# Side-chain replacements in a minibinder against 5-carboxymethyl-2-hydroxymuconate delta-isomerase

A surface built largely from loops, with exposed backbone and acidic groups beside nonpolar side chains, poses a mixed chemical problem: a binder must cover the nonpolar parts while replacing the water it strips from the polar ones. Here that surface belongs to a gammaproteobacterial 5-carboxymethyl-2-hydroxymuconate delta-isomerase. All structures and binding outcomes below are computed, not measured.

Target sequence: MPHCIIEYSNNIESLTDMSALLKSVYEGALASSLFAPEDIKCRAIPYMHYYMGVSPSDFIHVVLKILQGRNEQQKADLSAHVLEALKALPFTDISITVEVVDINVSSYQKEVRSESS

Starting binder, 85 residues: NNYFLSAEKRKEKIEEYRERFLAMRAELEASGGGSEFARLEFYMVAREIRKVFRFRAAQGVEFDEDDLELLAMAEEAIAEYEASQ

In silico complex, binder last:
């Protein structure tokens, strides 16, 4: 169920392969042990226009949207695992942040359609 | 391991930076040096270029003559701005 949304300064695309960045966040969320592998969904969006002063020159900000019901320690462990996965990448002069946001269970709807025979 | 860009993608991204850098420099020259904000933006782009080359050098990427020319121009732009501050 986690929607892992990676917001980043567009220059990151000149440094690293985006599929690999997505996979790093996926692996971090998986390492938390809170979710089945098939439930973790990652996507990334570049910001072409941003202003942060001279340094750091880049950012990666991850929003982990999860169904409500996890306690504060579980959320802290989740964001820590995702941050550790991102810290393993050799970026410099960068702001890396991760937050966890609850999805309201009562207003969340889901349908998954599989290719099956 | 597999977060490195392919050689083709690296070239594509450098050409995008070259085009942007040269366009910004030409605009600054045409406007008599530009506003302080425009000079700051140019400086920040030059720093991003330098960061890309440093990142790739750390991965063992070898640079051709066109790469070295762009890097030299970016380093010159950085030095010029910092000296003016």
């Amino acid at each position: 169920m986690p929607h892992c949304i990676i917001e980043y300064s567009n220059n990151i695309e000149s440094l690293t392969d985006m599929s690999a960045l997505l996979k790093s966040v996926y692996e971090g969320a998986l390492a938390s042990s809170l979710f089945a592998p098939e439930d973790i969904k990652c996507r990334a969006i570049p910001y072409m226009h941003y202003y942060m002063g001279v340094s750091p020159s880049d950012f990666i900000h991850v929003v982990l949207k999860i169904l409500q019901g996890r306690n504060e320690q579980q959320k802290a462990d989740l964001s820590a695992h995702v941050l550790e996965a991102l810290k393993a990448l050799p970026f410099t002069d960068i702001s890396i942040t991760v937050e966890v946001v609850d999805i309201n269970v009562s207003s969340y709807q889901k349908e998954v359609r599989s290719e099956s025979s | 391991n597999n977060y490195f860009l392919s050689a083709e993608k690296r070239k594509e991204k450098i050409e995008e930076y070259r085009e942007r850098f040269l366009a910004m420099r030409a605009e600054l020259e045409a406007s008599g040096g530009g506003s302080e904000f425009a000079r700051l933006e140019f400086y920040m782009v030059a720093r991003e270029i330098r960061k890309v080359f440093r990142f790739r050098a750390a991965q063992g990427v070898e640079f051709d003559e066109d790469d070295l020319e762009l890097l030299a121009m970016a380093e010159e732009a950085i030095a010029e701005y910092e000296a003016s501050q």

Each round makes one or more replacements in the incumbent, the best binder so far, and is judged against it.

## Helix 2 and the N-terminal loop

Round 1 tests E48Q in helix 2. The binder's Glu48 rests against target Asn11 and hydrogen-bonds to Ser57, close to the like charge of Asp58. Introducing E48Q is predicted to raise binding, and the variant becomes the incumbent. Gln48 hydrogen-bonds to target Asn11, Tyr50, Asp58 and the Ser57 backbone. The amide probably helps by removing repulsion and supplying a donor within the same reach.

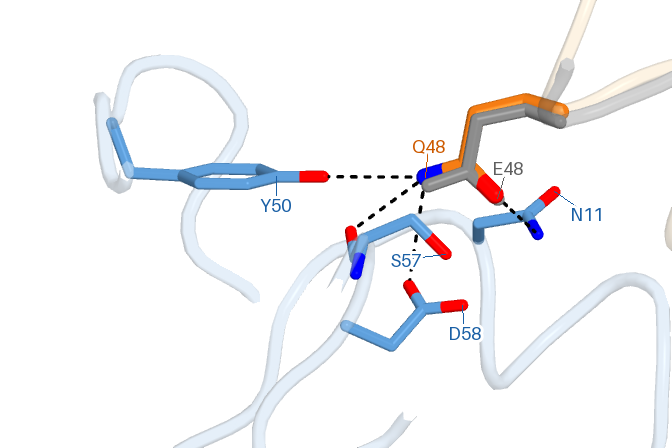
E48Q beside Asn11, Tyr50, Ser57 and Asp58, with the old side chain gray, the new one orange and target residues blue. These views use one predicted model apiece and draw its polar contacts as dashes; a bond that most other predictions lack is treated as absent in the text.

Round 2 tests R56N, where the binder's arginine hydrogen-bonds to the backbone of target Ser14. In the prediction, R56N appears to compromise binding, and it is set aside. The shorter Asn56 only grazes Ser14, and the lost bond may be the cost in this sequence context.

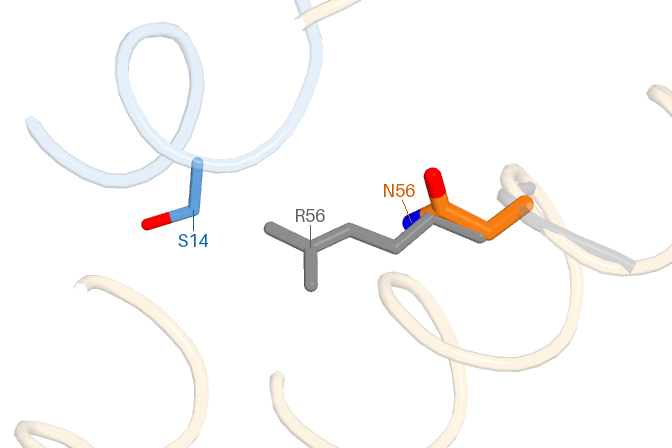
R56N near target Ser14.

Round 3 tests L5Y+R47K. The binder's Leu5, in the N-terminal loop, lies against target Ser14 through Asp17, and its Arg47 against Val54. The resulting binder is predicted to underperform the incumbent by a wide margin. It cannot be placed reliably on the target. Tyrosine may be too bulky for the leucine's site, but the two effects cannot be separated.

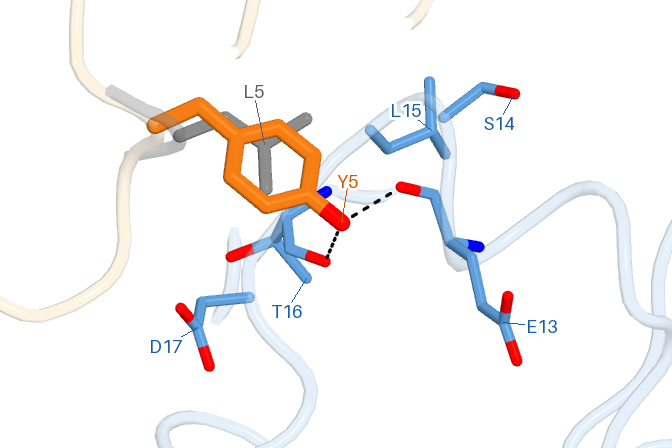
L5Y beside target residues Glu13 through Asp17.

Round 4 tests Q48E+R56Y, altering the binder's links to target Asn11, Tyr50, Ser57 and Asp58 and to the Ser14 backbone. Once both are introduced, predicted binding is neither appreciably tighter nor weaker, so the incumbent stays. Glu48 again approaches Asp58, while Tyr56 preserves the backbone bond and the binder's Tyr17 gains a hydrogen bond to Ser14. That gain may offset the restored repulsion.

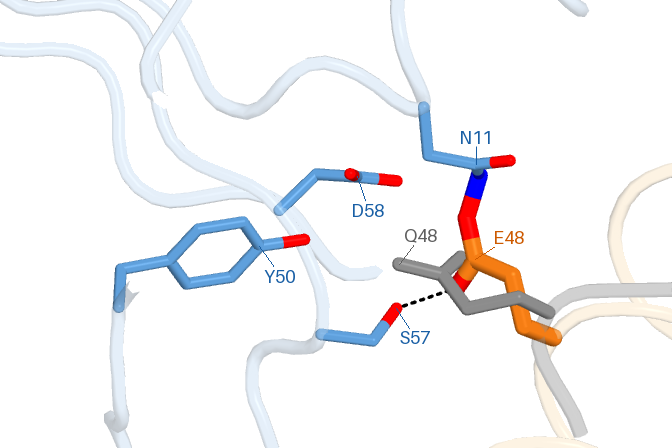
Q48E among target Asn11, Tyr50, Ser57 and Asp58.

Round 5 tests K51R+V52I. The binder's Lys51 forms a salt bridge with target Asp58 and hydrogen-bonds to Ser57 and the backbone of Thr92 and Asp93; its Val52 skims Asn11, Ser14 and Leu15. Introducing the pair is expected to lower binding, and neither is kept. Arg51 retains the bridge and backbone bonds but not the Ser57 bond, and binder Gln48 loses its bond to Tyr50. Ile52 packs against Ser14 and Leu15, but the larger side chains may disturb the polar network.

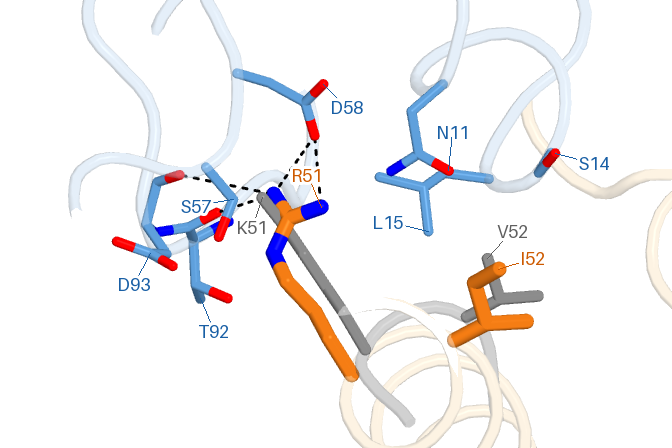
K51R+V52I with target Asn11, Ser14, Leu15, Ser57, Asp58, Thr92 and Asp93.

Round 6 tests F4L+E19R. The binder's Phe4 only brushes target Asp17, and its Glu19, in helix 1, has no lasting contact. By the prediction, the pair appears to boost binding, and both are carried forward. Neither new residue adds a contact, and binder Phe37 leaves target Tyr51, so the contacts do not explain the gain.

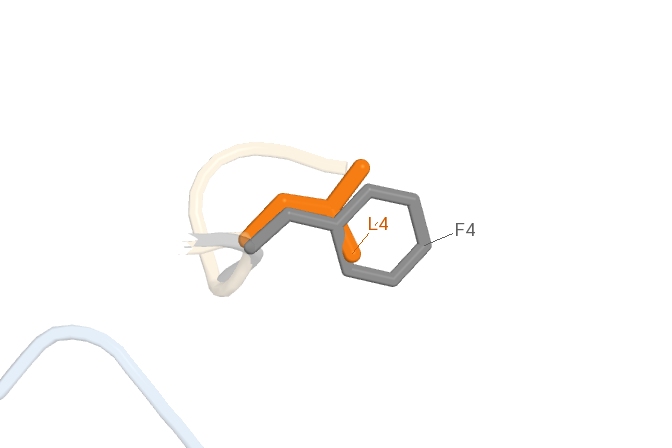
F4L, with no target residue close enough to draw.

## The loop backbone and the polar cluster

Round 7 tests Y3L+K13E. The binder's Tyr3 makes backbone hydrogen bonds with target Thr16 and Asp17 and packs against Leu89 and Pro90; its Lys13 touches Ser14 and forms a salt bridge with target Glu13. The binder with both replacements is predicted to fall far below the incumbent. Leu3 keeps the packing but loses the Asp17 bond, and the new glutamate bonds to Ser14 while giving up the bridge. A looser loop and an acid near target Glu13 could both contribute.

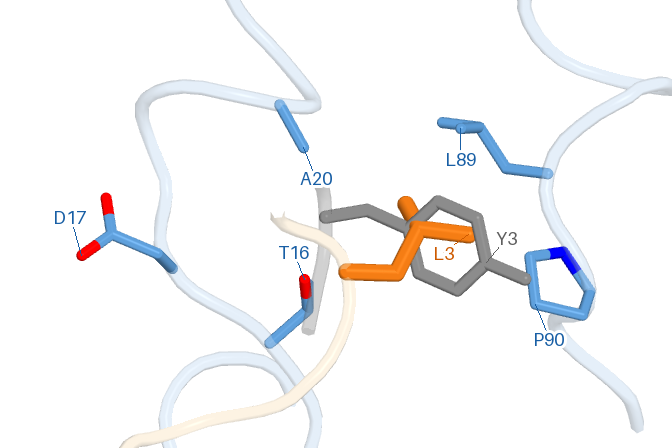
Y3L with target Thr16, Asp17, Ala20, Leu89 and Pro90.

Round 8 tests Y3R alone, replacing the same tyrosine beside target Thr16, Asp17, Leu89 and Pro90. Once it is introduced, the design becomes a weaker predicted binder. Arg3 keeps the Thr16 bond but turns to Ala20, losing the other partners. A flexible, charged chain seems a poor substitute for a ring on this nonpolar patch.

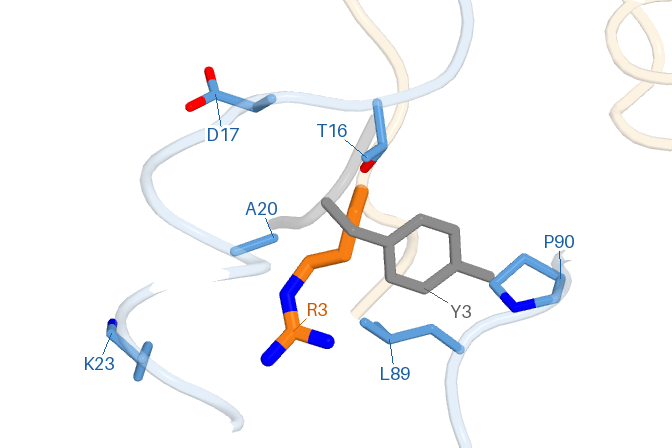
Y3R with target Thr16, Asp17, Ala20, Lys23, Leu89 and Pro90.

Round 9 tests K51L, at the binder lysine that links target Ser57, Asp58, Thr92 and Asp93. Introducing it is predicted to lower binding sharply. Leu51 merely rests against Asp93, and binder Gln48 loses its bonds to Asn11 and the Ser57 backbone. A hydrocarbon cannot satisfy the oxygens gathered here, which probably unsettles the whole cluster.

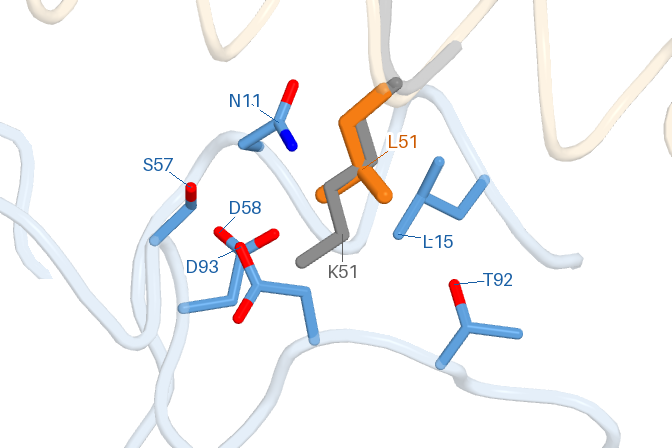
K51L with target Asn11, Leu15, Ser57, Asp58, Thr92 and Asp93.

Round 10 tests Y3N, returning to the binder ring that covers target Leu89 and Pro90. In the model, Y3N appears to compromise binding. Asn3 preserves the backbone bonds to Thr16 and Asp17 but loses the packing, suggesting that backbone pairing alone is insufficient.

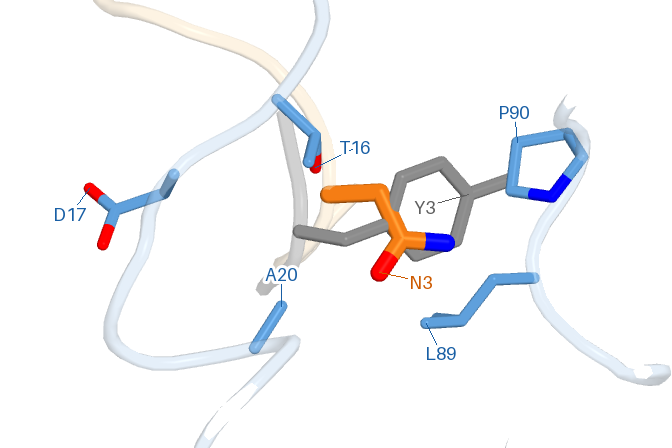
Y3N with target Thr16, Asp17, Ala20, Leu89 and Pro90.

Round 11 tests L4F+Q48R. The binder's Leu4 grazes target Asp17, and its Gln48 bonds to Asn11 and the Ser57 backbone. This binder is predicted to underperform the incumbent. Phe4 remains marginal, while Arg48 gains an Asp58 salt bridge and a Tyr50 bond but loses the Asn11 bond. Arginine may crowd the neighboring binder Lys51, although undoing F4L could also be responsible.

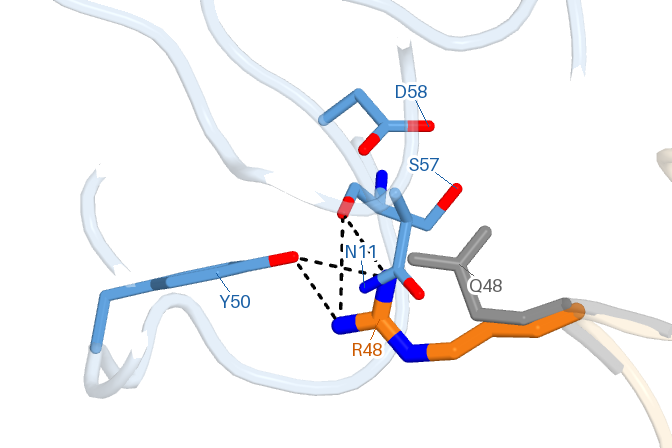
Q48R among target Asn11, Tyr50, Ser57 and Asp58.

Round 12 tests R47K+K51N. The binder's Arg47 lies against target Val54, and its Lys51 reaches Ser57, Asp58, Thr92 and Asp93. Once both are introduced, the design becomes a much weaker predicted binder. Lys47 gains a Val54 backbone bond and an Asp93 salt bridge, but Asn51 bonds only to Ser57 and Thr92. Losing the charge beside Asp58 is a likely cause, consistent with K51L.

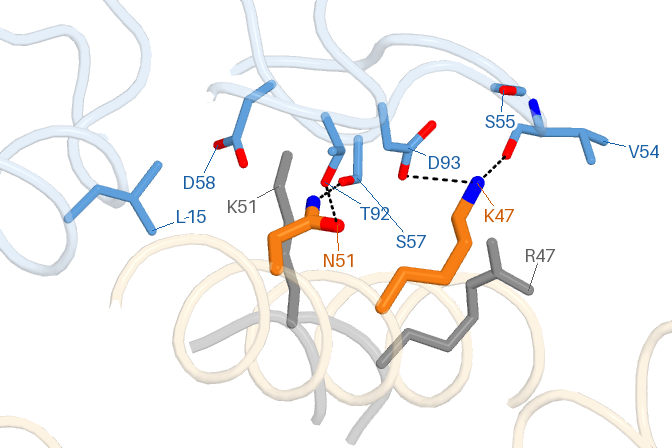
R47K+K51N with target Val54, Ser55, Ser57, Asp58, Thr92 and Asp93.

## The rim and the nonpolar contacts

Round 13 tests R56N+Q59A. The binder's Arg56 bonds to the backbone of target Ser14, while its Gln59 has no persistent partner. Introducing the pair is predicted to raise binding, and it enters the incumbent. Neither new residue holds a contact, but binder Arg47 now bonds to the Val54 backbone and forms a salt bridge with Asp93, while binder Lys13 releases target Glu13. A small shift in seating may explain this. R56N was unfavorable in round 2, so its effect seems to depend on Q59A or on the replacements adopted in between.

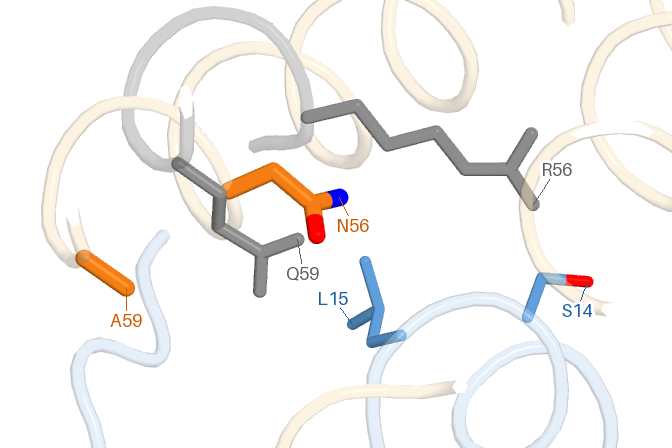
R56N+Q59A near target Ser14 and Leu15.

Round 14 tests E8A+D67S, at binder positions in helices 1 and 3 that make no regular target contact. As modelled, the pair appears to be neutral and is not adopted. Both new residues likewise stay clear of the target.

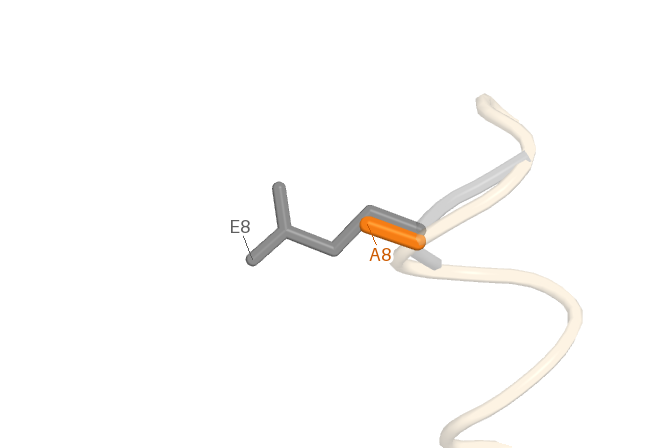
E8A, with no target residue within drawing range.

Round 15 tests L5K, where the binder's leucine packs against target Ser14, Leu15 and Thr16. The binder with L5K is predicted to trail the incumbent badly, and no dependable binding arrangement emerges. A charged group is probably costly in a site that fits a compact hydrocarbon.

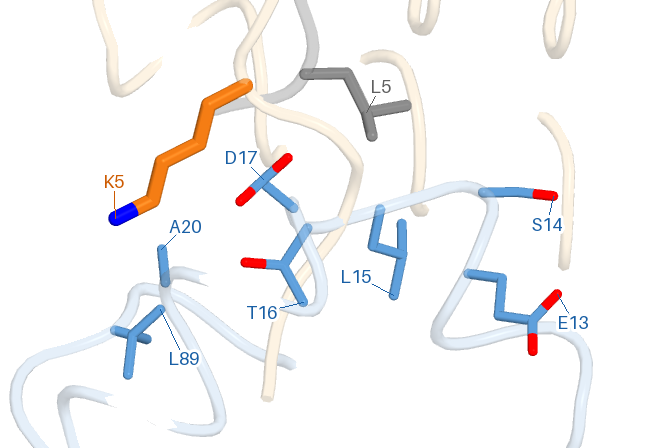
L5K laid onto the earlier design's pose, with target Glu13 through Asp17, Ala20 and Leu89.

Round 16 tests Y3W+R47L. The binder's Tyr3 engages target Thr16, Asp17, Leu89 and Pro90, and its Arg47 engages the Val54 backbone and Asp93. Once the pair is introduced, predicted binding becomes far weaker. Trp3 keeps the tyrosine's partners, whereas Leu47 hardly reaches Val54, and packing loosens elsewhere along helix 2. The lost polar bonds are a plausible cause, but tryptophan's bulk cannot be excluded.

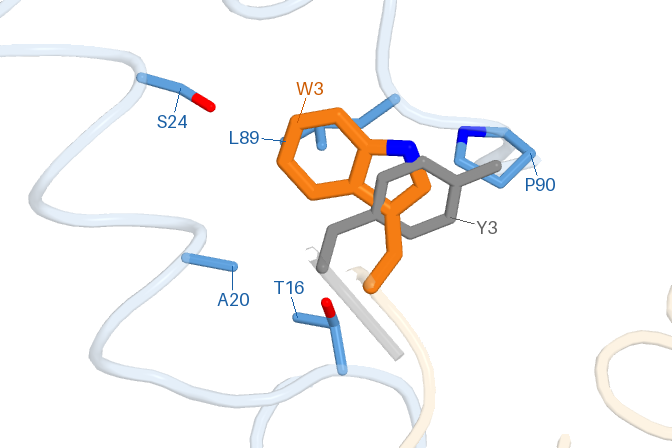
Y3W with target Thr16, Ala20, Ser24, Leu89 and Pro90.

Round 17 tests A23S+D67S, at binder positions in helices 1 and 3 without stable target partners. Introducing them is expected to leave binding essentially intact, and the incumbent stands. Neither serine engages the target, which probably explains the tolerance.

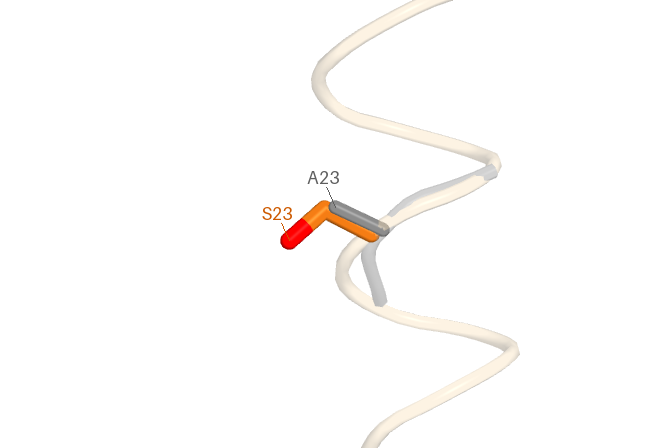
A23S, with no target residue near enough to show.

Round 18 tests L5F+F55R. The binder's Leu5 covers target Ser14 through Thr16, and its Phe55 packs against Leu15, Thr16, Pro90 and Phe91. In the prediction, the pair appears to compromise binding severely, leaving the binder without a credible placement. Extra bulk at position 5, charge on the nonpolar patch beneath position 55, or both may be responsible.

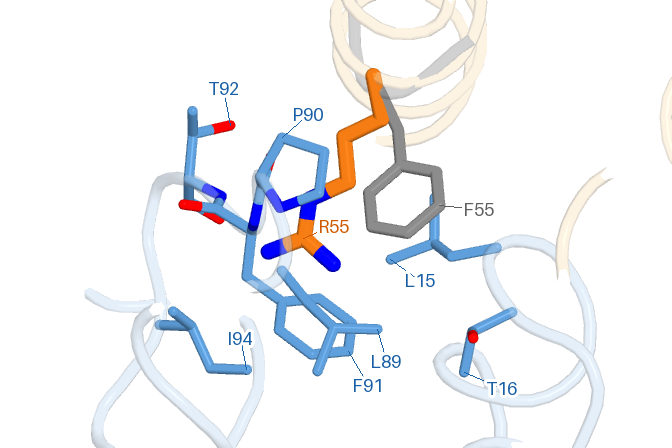
F55R laid onto the earlier design's pose, with target Leu15, Thr16, Leu89 through Thr92, and Ile94.

Round 19 tests E8A+E65D, at binder glutamates in helices 1 and 3 that have no sustained target contact. This binder is predicted to roughly match the incumbent, which is retained. Ala8 and Asp65 also remain outside the interface.

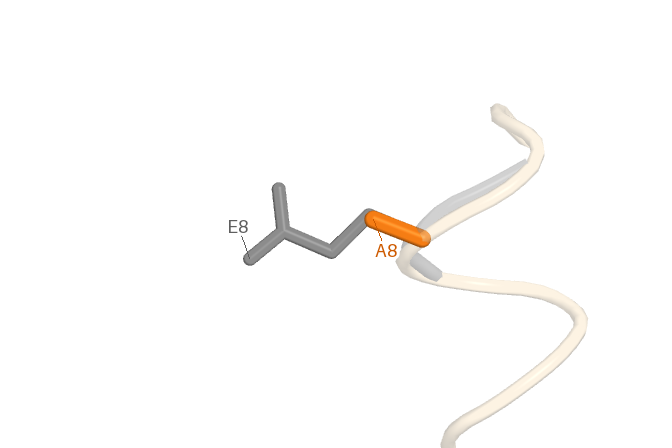
E8A, shown without target residues because none lies close enough.

## The interface as a whole

The best design is the incumbent from round 13, carrying F4L+E19R+E48Q+R56N+Q59A. It is predicted to bind far better than the starting design, with a confidently modelled interface.

Final sequence: NNYLLSAEKRKEKIEEYRRRFLAMRAELEASGGGSEFARLEFYMVARQIRKVFRFNAAAGVEFDEDDLELLAMAEEAIAEYEASQ

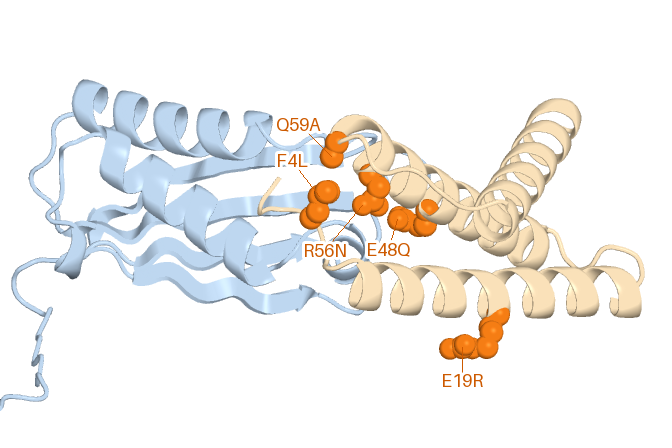
The final complex, with the target pale blue, the binder pale orange and side chains that differ from the start as orange spheres.

The predictions favor a nonpolar grip next to a polar cluster. In the binder's loop, tyrosine at position 3 covers target Leu89 and Pro90 while its backbone pairs with Thr16 and Asp17, and leucine at 5 fits against Ser14 through Thr16. Binder Phe55 spans target Leu15, Pro90 and Phe91, supported by Val52, although Phe55 was never replaced alone.

Facing target Ser57, Asp58 and Asp93, the preferred binder residues are a neutral glutamine at 48, lysine at 51 and arginine at 47, the last supported only by paired replacements. Binder positions 8, 23, 65 and 67 tolerate the changes tried, while the gains involving 4, 19, 56 and 59 come from pairs and have no direct contact to explain them.

The predictions argue against charge or aromatic bulk at binder position 5, loss of the ring at 3, an uncharged side chain at 51, and an acid at 48 beside target Asp58.